Substitutions in a minibinder against a Bacillota cysteine methyltransferase

A loop phenylalanine, ringed by binder side chains, is the most distinctive residue of this site on a cysteine methyltransferase from Bacillota. The binder is a helical protein of 88 residues. All structures and outcomes here are computed, and none has been checked by experiment.

Target sequence: MTRRELAELCLAFPDSYEDAPFHDPNWTVIRHRSNRKCFAMIYERSGNLCINLKCDPMRADFLCKVYEGIDPGYHMNKQHWITVIPDSDVPLDELYDILRESYERTRTHPRRAKKEEGEAT

Starting binder: NNNGSKFSTKEFFESPEFKEFEKKANELVKRLEDLRAKGEVDPSIEKRYEELLALQEEVLKKFPDDLLDDFIDDAKEELEKYRKWKAQ

Co-folded model of the target and the binder:
Amino acid sequence: MTRRELAELCLAFPDSYEDAPFHDPNWTVIRHRSNRKCFAMIYERSGNLCINLKCDPMRADFLCKVYEGIDPGYHMNKQHWITVIPDSDVPLDELYDILRESYERTRTHPRRAKKEEGEAT
Amino acid sequence: NNNGSKFSTKEFFESPEFKEFEKKANELVKRLEDLRAKGEVDPSIEKRYEELLALQEEVLKKFPDDLLDDFIDDAKEELEKYRKWKAQ
């Protein structure tokens, strides 16, 4: 899987956009347009294409134990984030399921999609 | 600043400011999980969360970036679980 293909897979989710927060081009961050929260971070490390994804901590612990291609999230919280190597023992279906979870866990619920408590003018 | 004021991933992730923030954020999350698992209360938790927010501000002075919000979200999620459990 190429870097561009992985980014396009992420960008297929509704209300998503690509961001480059650093001067060097290695880190691509995929965010929700509505709340600007990150749900995927794409980079290359030690010759591998990597993606950081947010995951339920119990599922994250399980996935790290089952797959050689999944580790605790690089430069993230180690309980809530994992790093997945797409070109590994991780099935594509599993990668997509994890990506969907990350997207849903970072999305703002409709009842409070965006609210500026006491700060709006 | 100008367009060239962005920083590299190396400058950011290897900075002492980010390393301290990352360490404290991860320690707080782990502590909150442990407290719930053991059924214990730690009265310092709210203060430690406020200290983490203060560390975030220090990092942002040098490295304005949204990635620290992800750590705060994780810590806040665990803090809310702890508060709910404690109120039972």
């Amino acid at each position: 899987m190429t870097r561009r293909e992985l980014a396009e897979l992420c960008l297929a989710f509704p209300d998503s956009y690509e961001d480059a927060p650093f001067h060097d081009p290695n880190w691509t961050v995929i965010r929700h347009r509505s709340n600007r929260k990150c749900f995927a971070m794409i980079y290359e490390r030690s010759g591998n294409l990597c993606i950081n994804l947010k995951c339920d901590p119990m599922r994250a612990d399980f996935l790290c134990k089952v797959y050689e291609g999944i580790d605790p999230g690089y430069h993230m919280n180690k309980q809530h984030w994992i790093t997945v190597i797409p070109d590994s023992d991780v099935p594509l279906d599993e990668l997509y399921d994890i990506l969907r979870e990350s997207y849903e866990r970072t999305r703002t619920h409709p009842r409070r999609a965006k609210k500026e408590e006491g700060e709006a003018t | 600043n100008n367009n060239g004021s962005k920083f590299s991933t190396k400058e950011f992730f290897e900075s002492p400011e980010f390393k301290e923030f990352e360490k404290k954020a991860n320690e707080l999350v782990k502590r909150l999980e442990d407290l719930r698992a053991k059924g214990e209360v730690d009265p310092s938790i709210e203060k430690r969360y406020e200290e983490l927010l203060a560390l975030q501000e220090e990092v942002l002075k040098k490295f304005p970036d949204d990635l620290l919000d992800d750590f705060i979200d994780d810590a806040k999620e665990e803090l809310e679980k702890y508060r709910k459990w404690k109120a039972q």

The phenylalanine is target F22, and the binder surrounds it with F7, T9, F12, F13 and L67. Binder helix 2 lies against target N77 and Q79, while helix 4 covers target M76 and presents acidic side chains to target K37, K54 and R105. Each step makes one substitution in the current lead, the best binder so far, and is judged against it.

1. The step changes S to D at position 8, in the loop before helix 1, where serine only grazes target F22, H23 and D24. Computed binding goes down, and serine stays. The aspartate no longer approaches target D24, and the backbone of binder T9 loses its hydrogen bond to that residue. Repulsion between the two carboxylates probably disturbs the start of the helix.

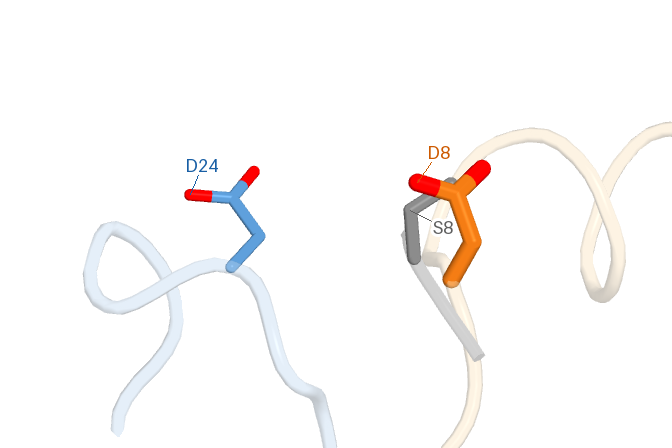
S to D at position 8 beside target D24, with the old side chain gray, the new one orange and target residues blue. Throughout, dashed lines are the polar contacts of just the one model drawn; the discussion ignores those that don't recur across predictions.

2. In helix 2, the substitution is E to H at position 33, where glutamate rests against target Q79. Predicted binding is about the same, so the current lead stands. Histidine leans on the same glutamine, suggesting that this contact does not depend on a negative charge.

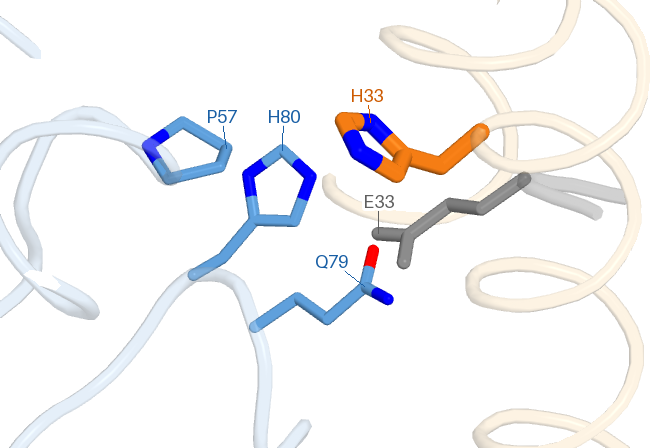
E to H at position 33, with target P57, Q79 and H80.

3. Helix 4 receives D to H at position 74. The aspartate forms a salt bridge with target K54, hydrogen bonds to target W81 and sits against target N77 and H80. The variant is predicted to bind far more weakly and is dropped. Of those partners, histidine keeps only H80, to which it hydrogen bonds. Binder E77 also loses its bridge to target K54, and new bridges from binder D70 to that lysine and from binder D65 to target R31 do not compensate. A bulky, mostly neutral ring seems unable to replace a compact carboxylate in this polar network.

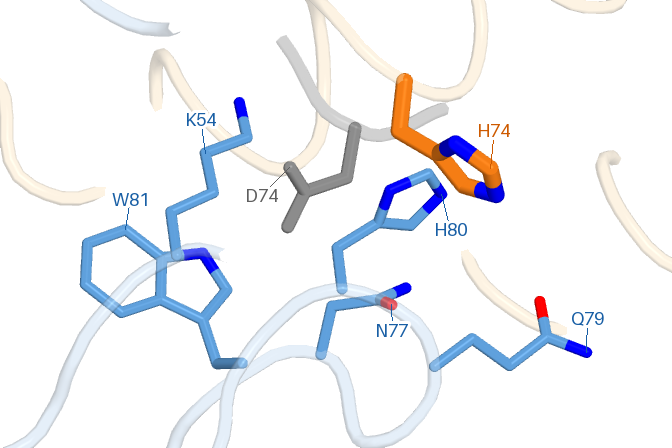
D to H at position 74, among target K54, N77, Q79, H80 and W81.

4. This step tries S to N at position 8, replacing the serine that brushes target F22, H23 and D24. Computed binding holds level, and the substitution is not kept. Asparagine settles against target D24. It is nearly the shape of aspartate but uncharged, which points to charge as the likely problem in step 1.

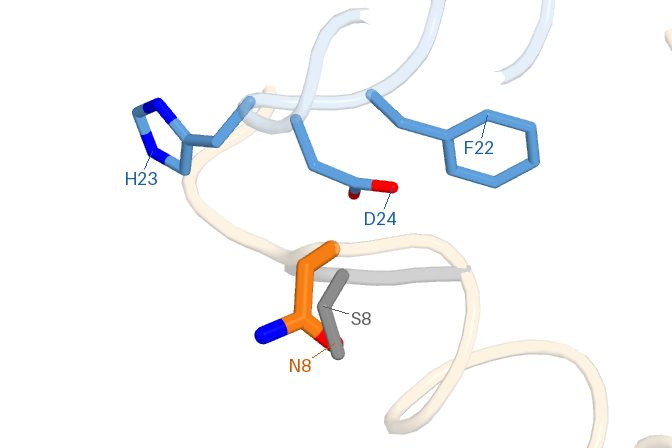
S to N at position 8, near target F22, H23 and D24.

5. The substitution D to K at position 74 replaces the aspartate that bonds to target K54 and W81. It is predicted to destabilize the complex greatly, so aspartate remains. The variant cannot be placed reliably on the target, leaving its contacts unknown. As with histidine, losing the carboxylate is the likely cause, and a positive charge beside target K54 may add repulsion.

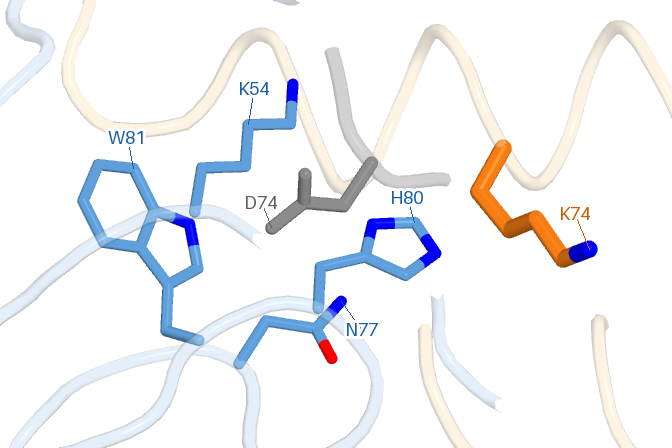
D to K at position 74, with target K54, N77, H80 and W81.

6. Helix 1 takes F to L at position 13, whose ring lies against target F22, W27 and H75. Computed binding goes down, and phenylalanine is retained. Leucine still meets target W27 and H75 but misses F22, while binder E22 gains a hydrogen bond to target H75. Spanning this aromatic patch probably takes a broader side chain than leucine.

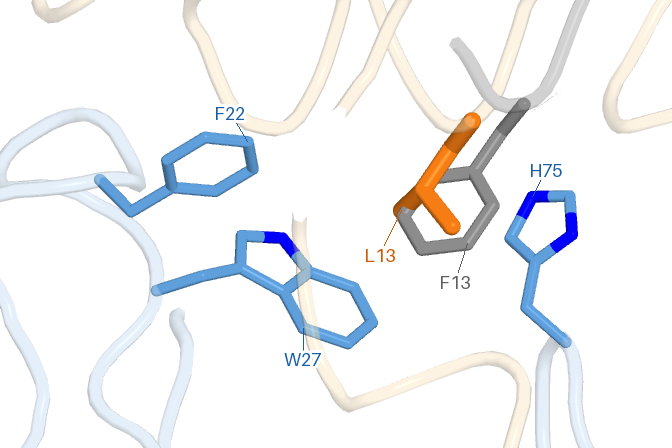
F to L at position 13, facing target F22, W27 and H75.

7. The step makes D to Q at position 73, where the helix 4 aspartate forms a salt bridge with target K37. The variant is predicted to bind more weakly and is set aside. Glutamine touches the lysine and hydrogen bonds to it, and binder D70 gains a hydrogen bond to the backbone of target C38. These bonds apparently cannot repay the lost attraction between opposite charges.

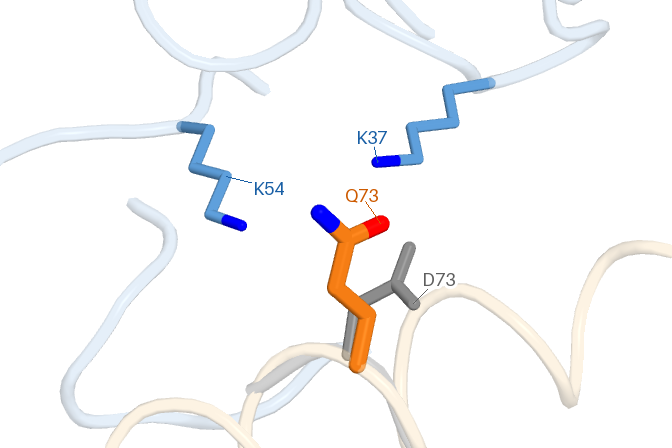
D to Q at position 73, with target K37 and K54.

8. At the start of helix 1 comes T to S at position 9. Threonine contacts target F22, D24 and W27, hydrogen bonding to that aspartate through both backbone and side chain. Computed binding goes up, and this variant becomes the current lead. Serine preserves the hydrogen bonds and aromatic contacts, while binder K6 lets go of target A20 and H23. Removing a methyl group may ease crowding, but the contacts alone do not explain the gain.

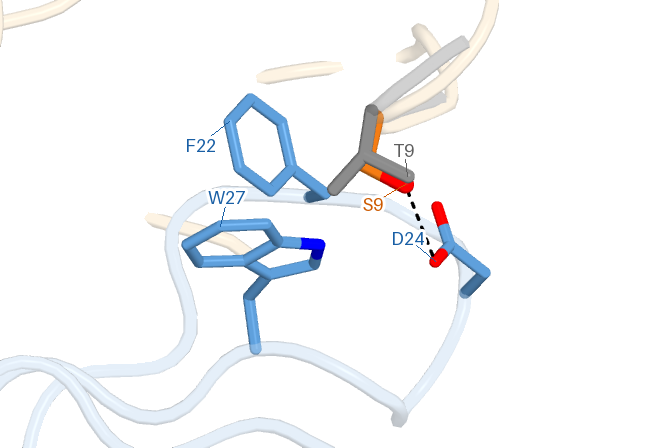
T to S at position 9, against target F22, D24 and W27.

9. The substitution is D to G at position 73, the partner of target K37. It is predicted to destabilize the complex and is not carried forward. Glycine makes no lasting target contact, and binder E77 slips off target H80. Glycine can also loosen a helix, but the missing salt bridge is the simpler explanation, since it fits glutamine too.

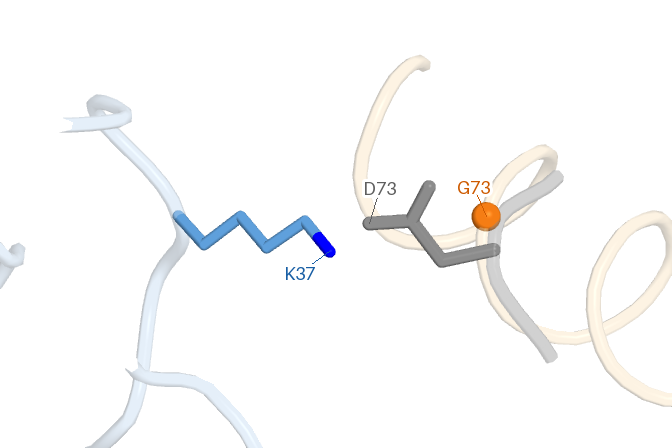
D to G at position 73, beside target K37.

10. Near the binder's amino terminus, N to S at position 2 replaces an asparagine that skims target A20. Predicted binding hardly moves, and asparagine stays. Serine finds no regular partner, so this loop side chain probably contributes little.

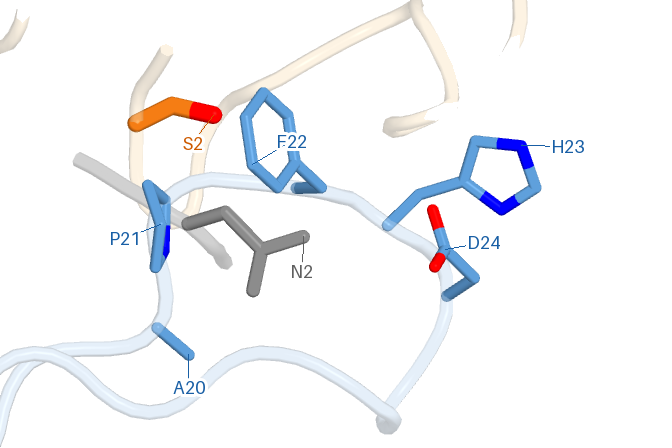
N to S at position 2, with target A20, P21, F22, H23 and D24.

11. The step introduces E to M at position 33, where glutamate lies against target Q79. The variant is predicted to bind more tightly and takes over as the current lead, with binder S9 retained. Methionine keeps the glutamine contact and also reaches target P57. A flexible nonpolar chain suits a proline ring, and this added contact may explain why methionine helps where histidine does not.

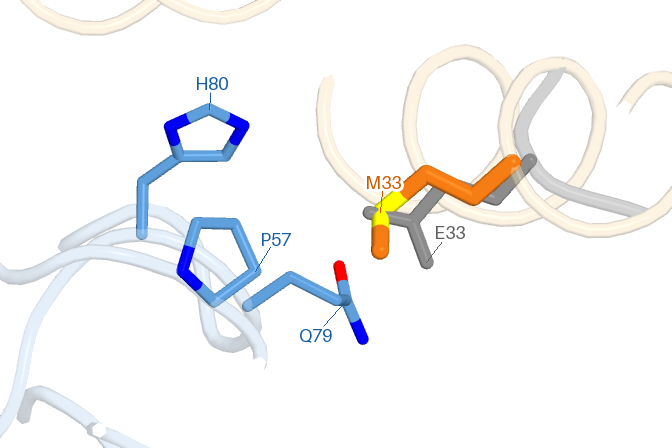
E to M at position 33, near target P57, Q79 and H80.

12. At the tip of the chain, N to K at position 1 replaces a residue with no persistent target contact. Computed binding is essentially unchanged, and the current lead stands. Lysine rests on target D19 and forms a salt bridge with it. An ion pair on a mobile terminus may gain only about as much as it costs in lost motion and hydration.

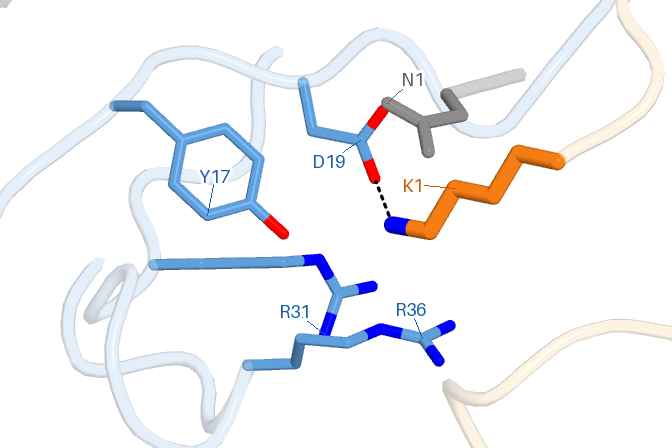
N to K at position 1, with target Y17, D19, R31 and R36.

13. The loop before helix 4 takes D to I at position 65, where aspartate has only glancing contact with target P21. The substitution is predicted to stabilize the complex and joins S9 and M33 in the current lead. Isoleucine presses against target F22. Binder D66 also shifts its salt bridge from target R36 to R31, and binder D70 settles on target M76. Extra nonpolar cover for the phenylalanine is the likely benefit, though these neighboring shifts may contribute.

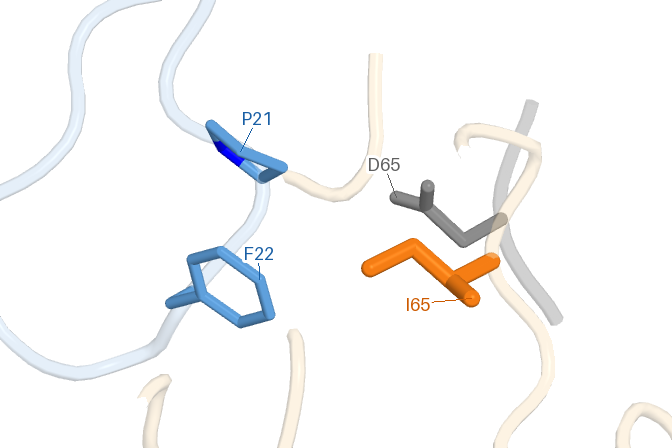
D to I at position 65, beside target P21 and F22.

14. In helix 4, E to W at position 78 replaces a glutamate that leans on target H80 and hydrogen bonds to it. Predicted binding stays level, so glutamate is kept. Tryptophan also hydrogen bonds to that histidine. Among other shifts, binder E22 gains a salt bridge to target K78 while binder N26 loses its hydrogen bond to target N77, so gains and losses may cancel.

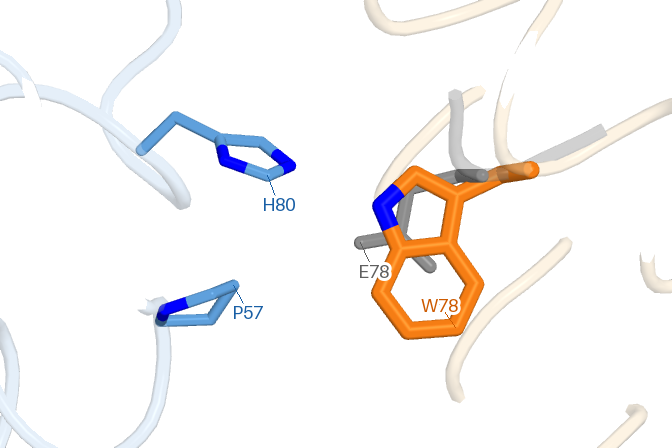
E to W at position 78, with target P57 and H80.

15. This step tests N to E at position 1, where asparagine now lightly touches target R36. Computed binding shows no clear change, and the variant is not adopted. Glutamate holds no consistent contact with the target. Since neither charge makes a difference here, the terminus appears peripheral to the interface.

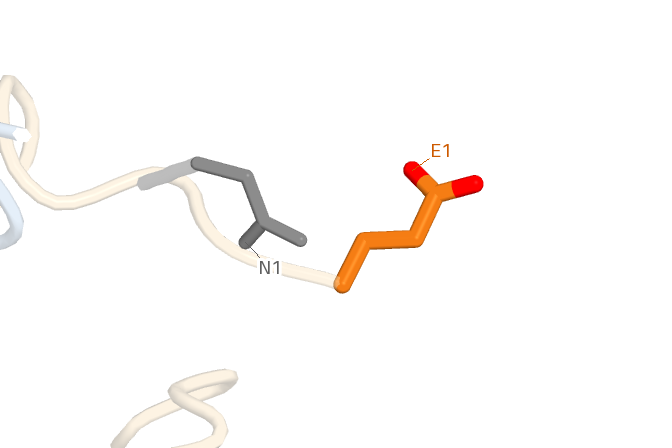
N to E at position 1, with the old binder laid onto the new pose and no target residue close enough to draw.

16. The substitution F to I at position 7 alters a loop residue that rests on target F22 and makes a backbone-to-backbone hydrogen bond with target H23. The variant is predicted to bind about as well, and phenylalanine remains. Isoleucine keeps the hydrogen bond but loses the contact with target F22, as does binder S5. The backbone may matter more than the ring at this position.

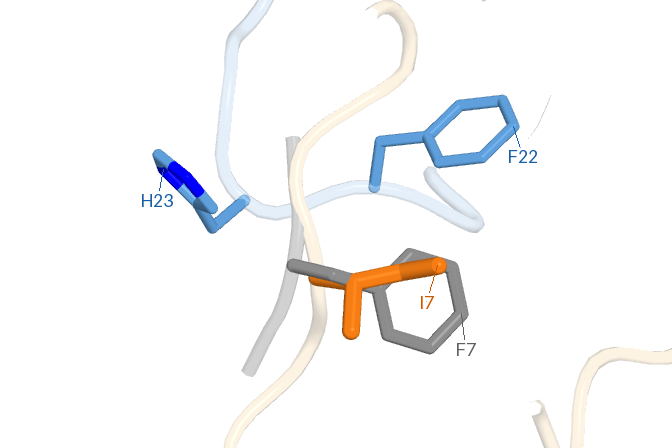
F to I at position 7, next to target F22 and H23.

17. Helix 4 receives L to F at position 67, where leucine nestles against target P21, F22 and M41. Computed binding is comparable, so leucine stays. Phenylalanine holds on to target M41 but exchanges the other partners for target W27 and M76. This looks like an even trade between nonpolar surfaces.

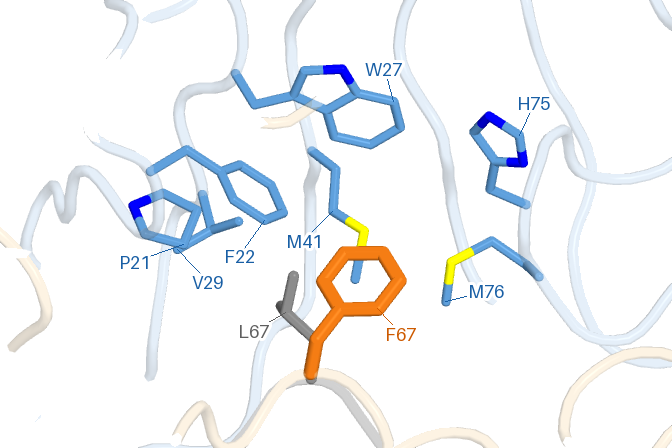
L to F at position 67, among target P21, F22, W27, V29, M41, H75 and M76.

18. The step changes D to Q at position 70, where aspartate lies against target M76 and W81. Predicted binding is much the same, and the current lead is retained. Glutamine keeps these partners and adds target C38, while binder F71 loses touch with target H75. Unlike binder D73, this aspartate has no salt bridge in the current lead, which may be why it tolerates the same replacement.

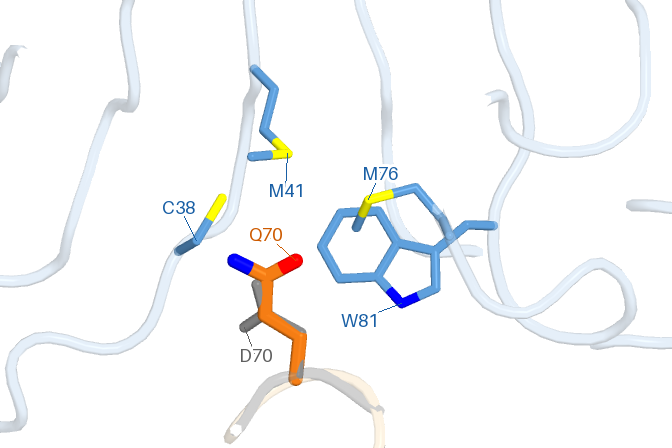
D to Q at position 70, with target C38, M41, M76 and W81.

19. The substitution is E to Q at position 78, whose glutamate touches and hydrogen bonds to target H80. Computed binding holds steady, and the substitution is left out. Glutamine reproduces both interactions, while binder E22 pairs with target K78 and binder E77 comes away from target H80. Taken with tryptophan, this suggests that the position needs no negative charge.

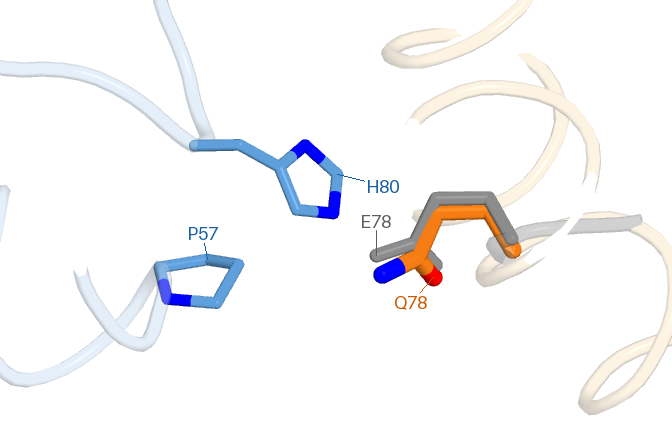
E to Q at position 78, near target P57 and H80.

The best design overall is the current lead from step 13, which combines T to S at position 9, E to M at position 33 and D to I at position 65. It is predicted to bind far more tightly than the starting binder, and its interface is modelled with confidence.

Final binder: NNNGSKFSSKEFFESPEFKEFEKKANELVKRLMDLRAKGEVDPSIEKRYEELLALQEEVLKKFPIDLLDDFIDDAKEELEKYRKWKAQ

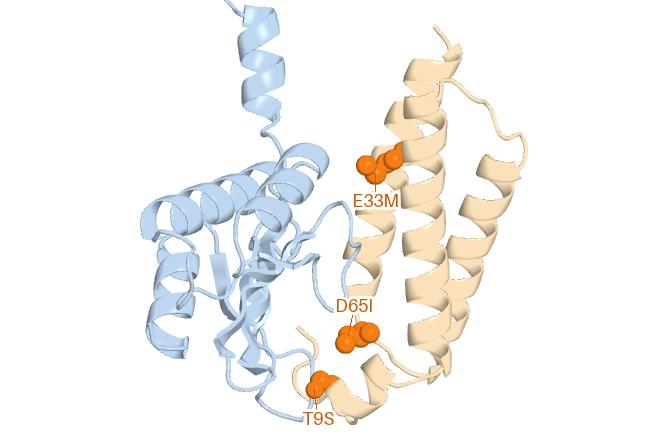
The whole final complex, with the target pale blue, the binder pale orange and side chains that differ from the start as orange spheres.

The predictions favor a binder that wraps target F22 in nonpolar side chains. Isoleucine does better than aspartate at binder position 65, and phenylalanine does better than leucine at position 13, where it spans target F22, W27 and H75. Binder positions 7 and 67 each accept another hydrophobic residue. Beside this patch, serine is preferred to threonine at binder position 9, where it hydrogen bonds to target D24. On helix 2, methionine is favored at position 33, reaching target P57 as well as Q79. Binder F12, N26, V29 and F71 also line the interface, but their preferences are untested.

Along helix 4, the predictions favor carboxylates facing the target's lysines. Binder D74, held by target K54 and W81, is the most sensitive position tried, and binder D73 is preferred opposite target K37. Binder D66 and E77 add salt bridges whose value no step isolates. The changes to avoid are removing the negative charge at binder position 73 or 74, placing an acid at position 8 beside target D24, and giving up the ring at position 13. The substitutions tried at binder positions 1, 2, 70 and 78 leave computed binding level, even when they add a contact.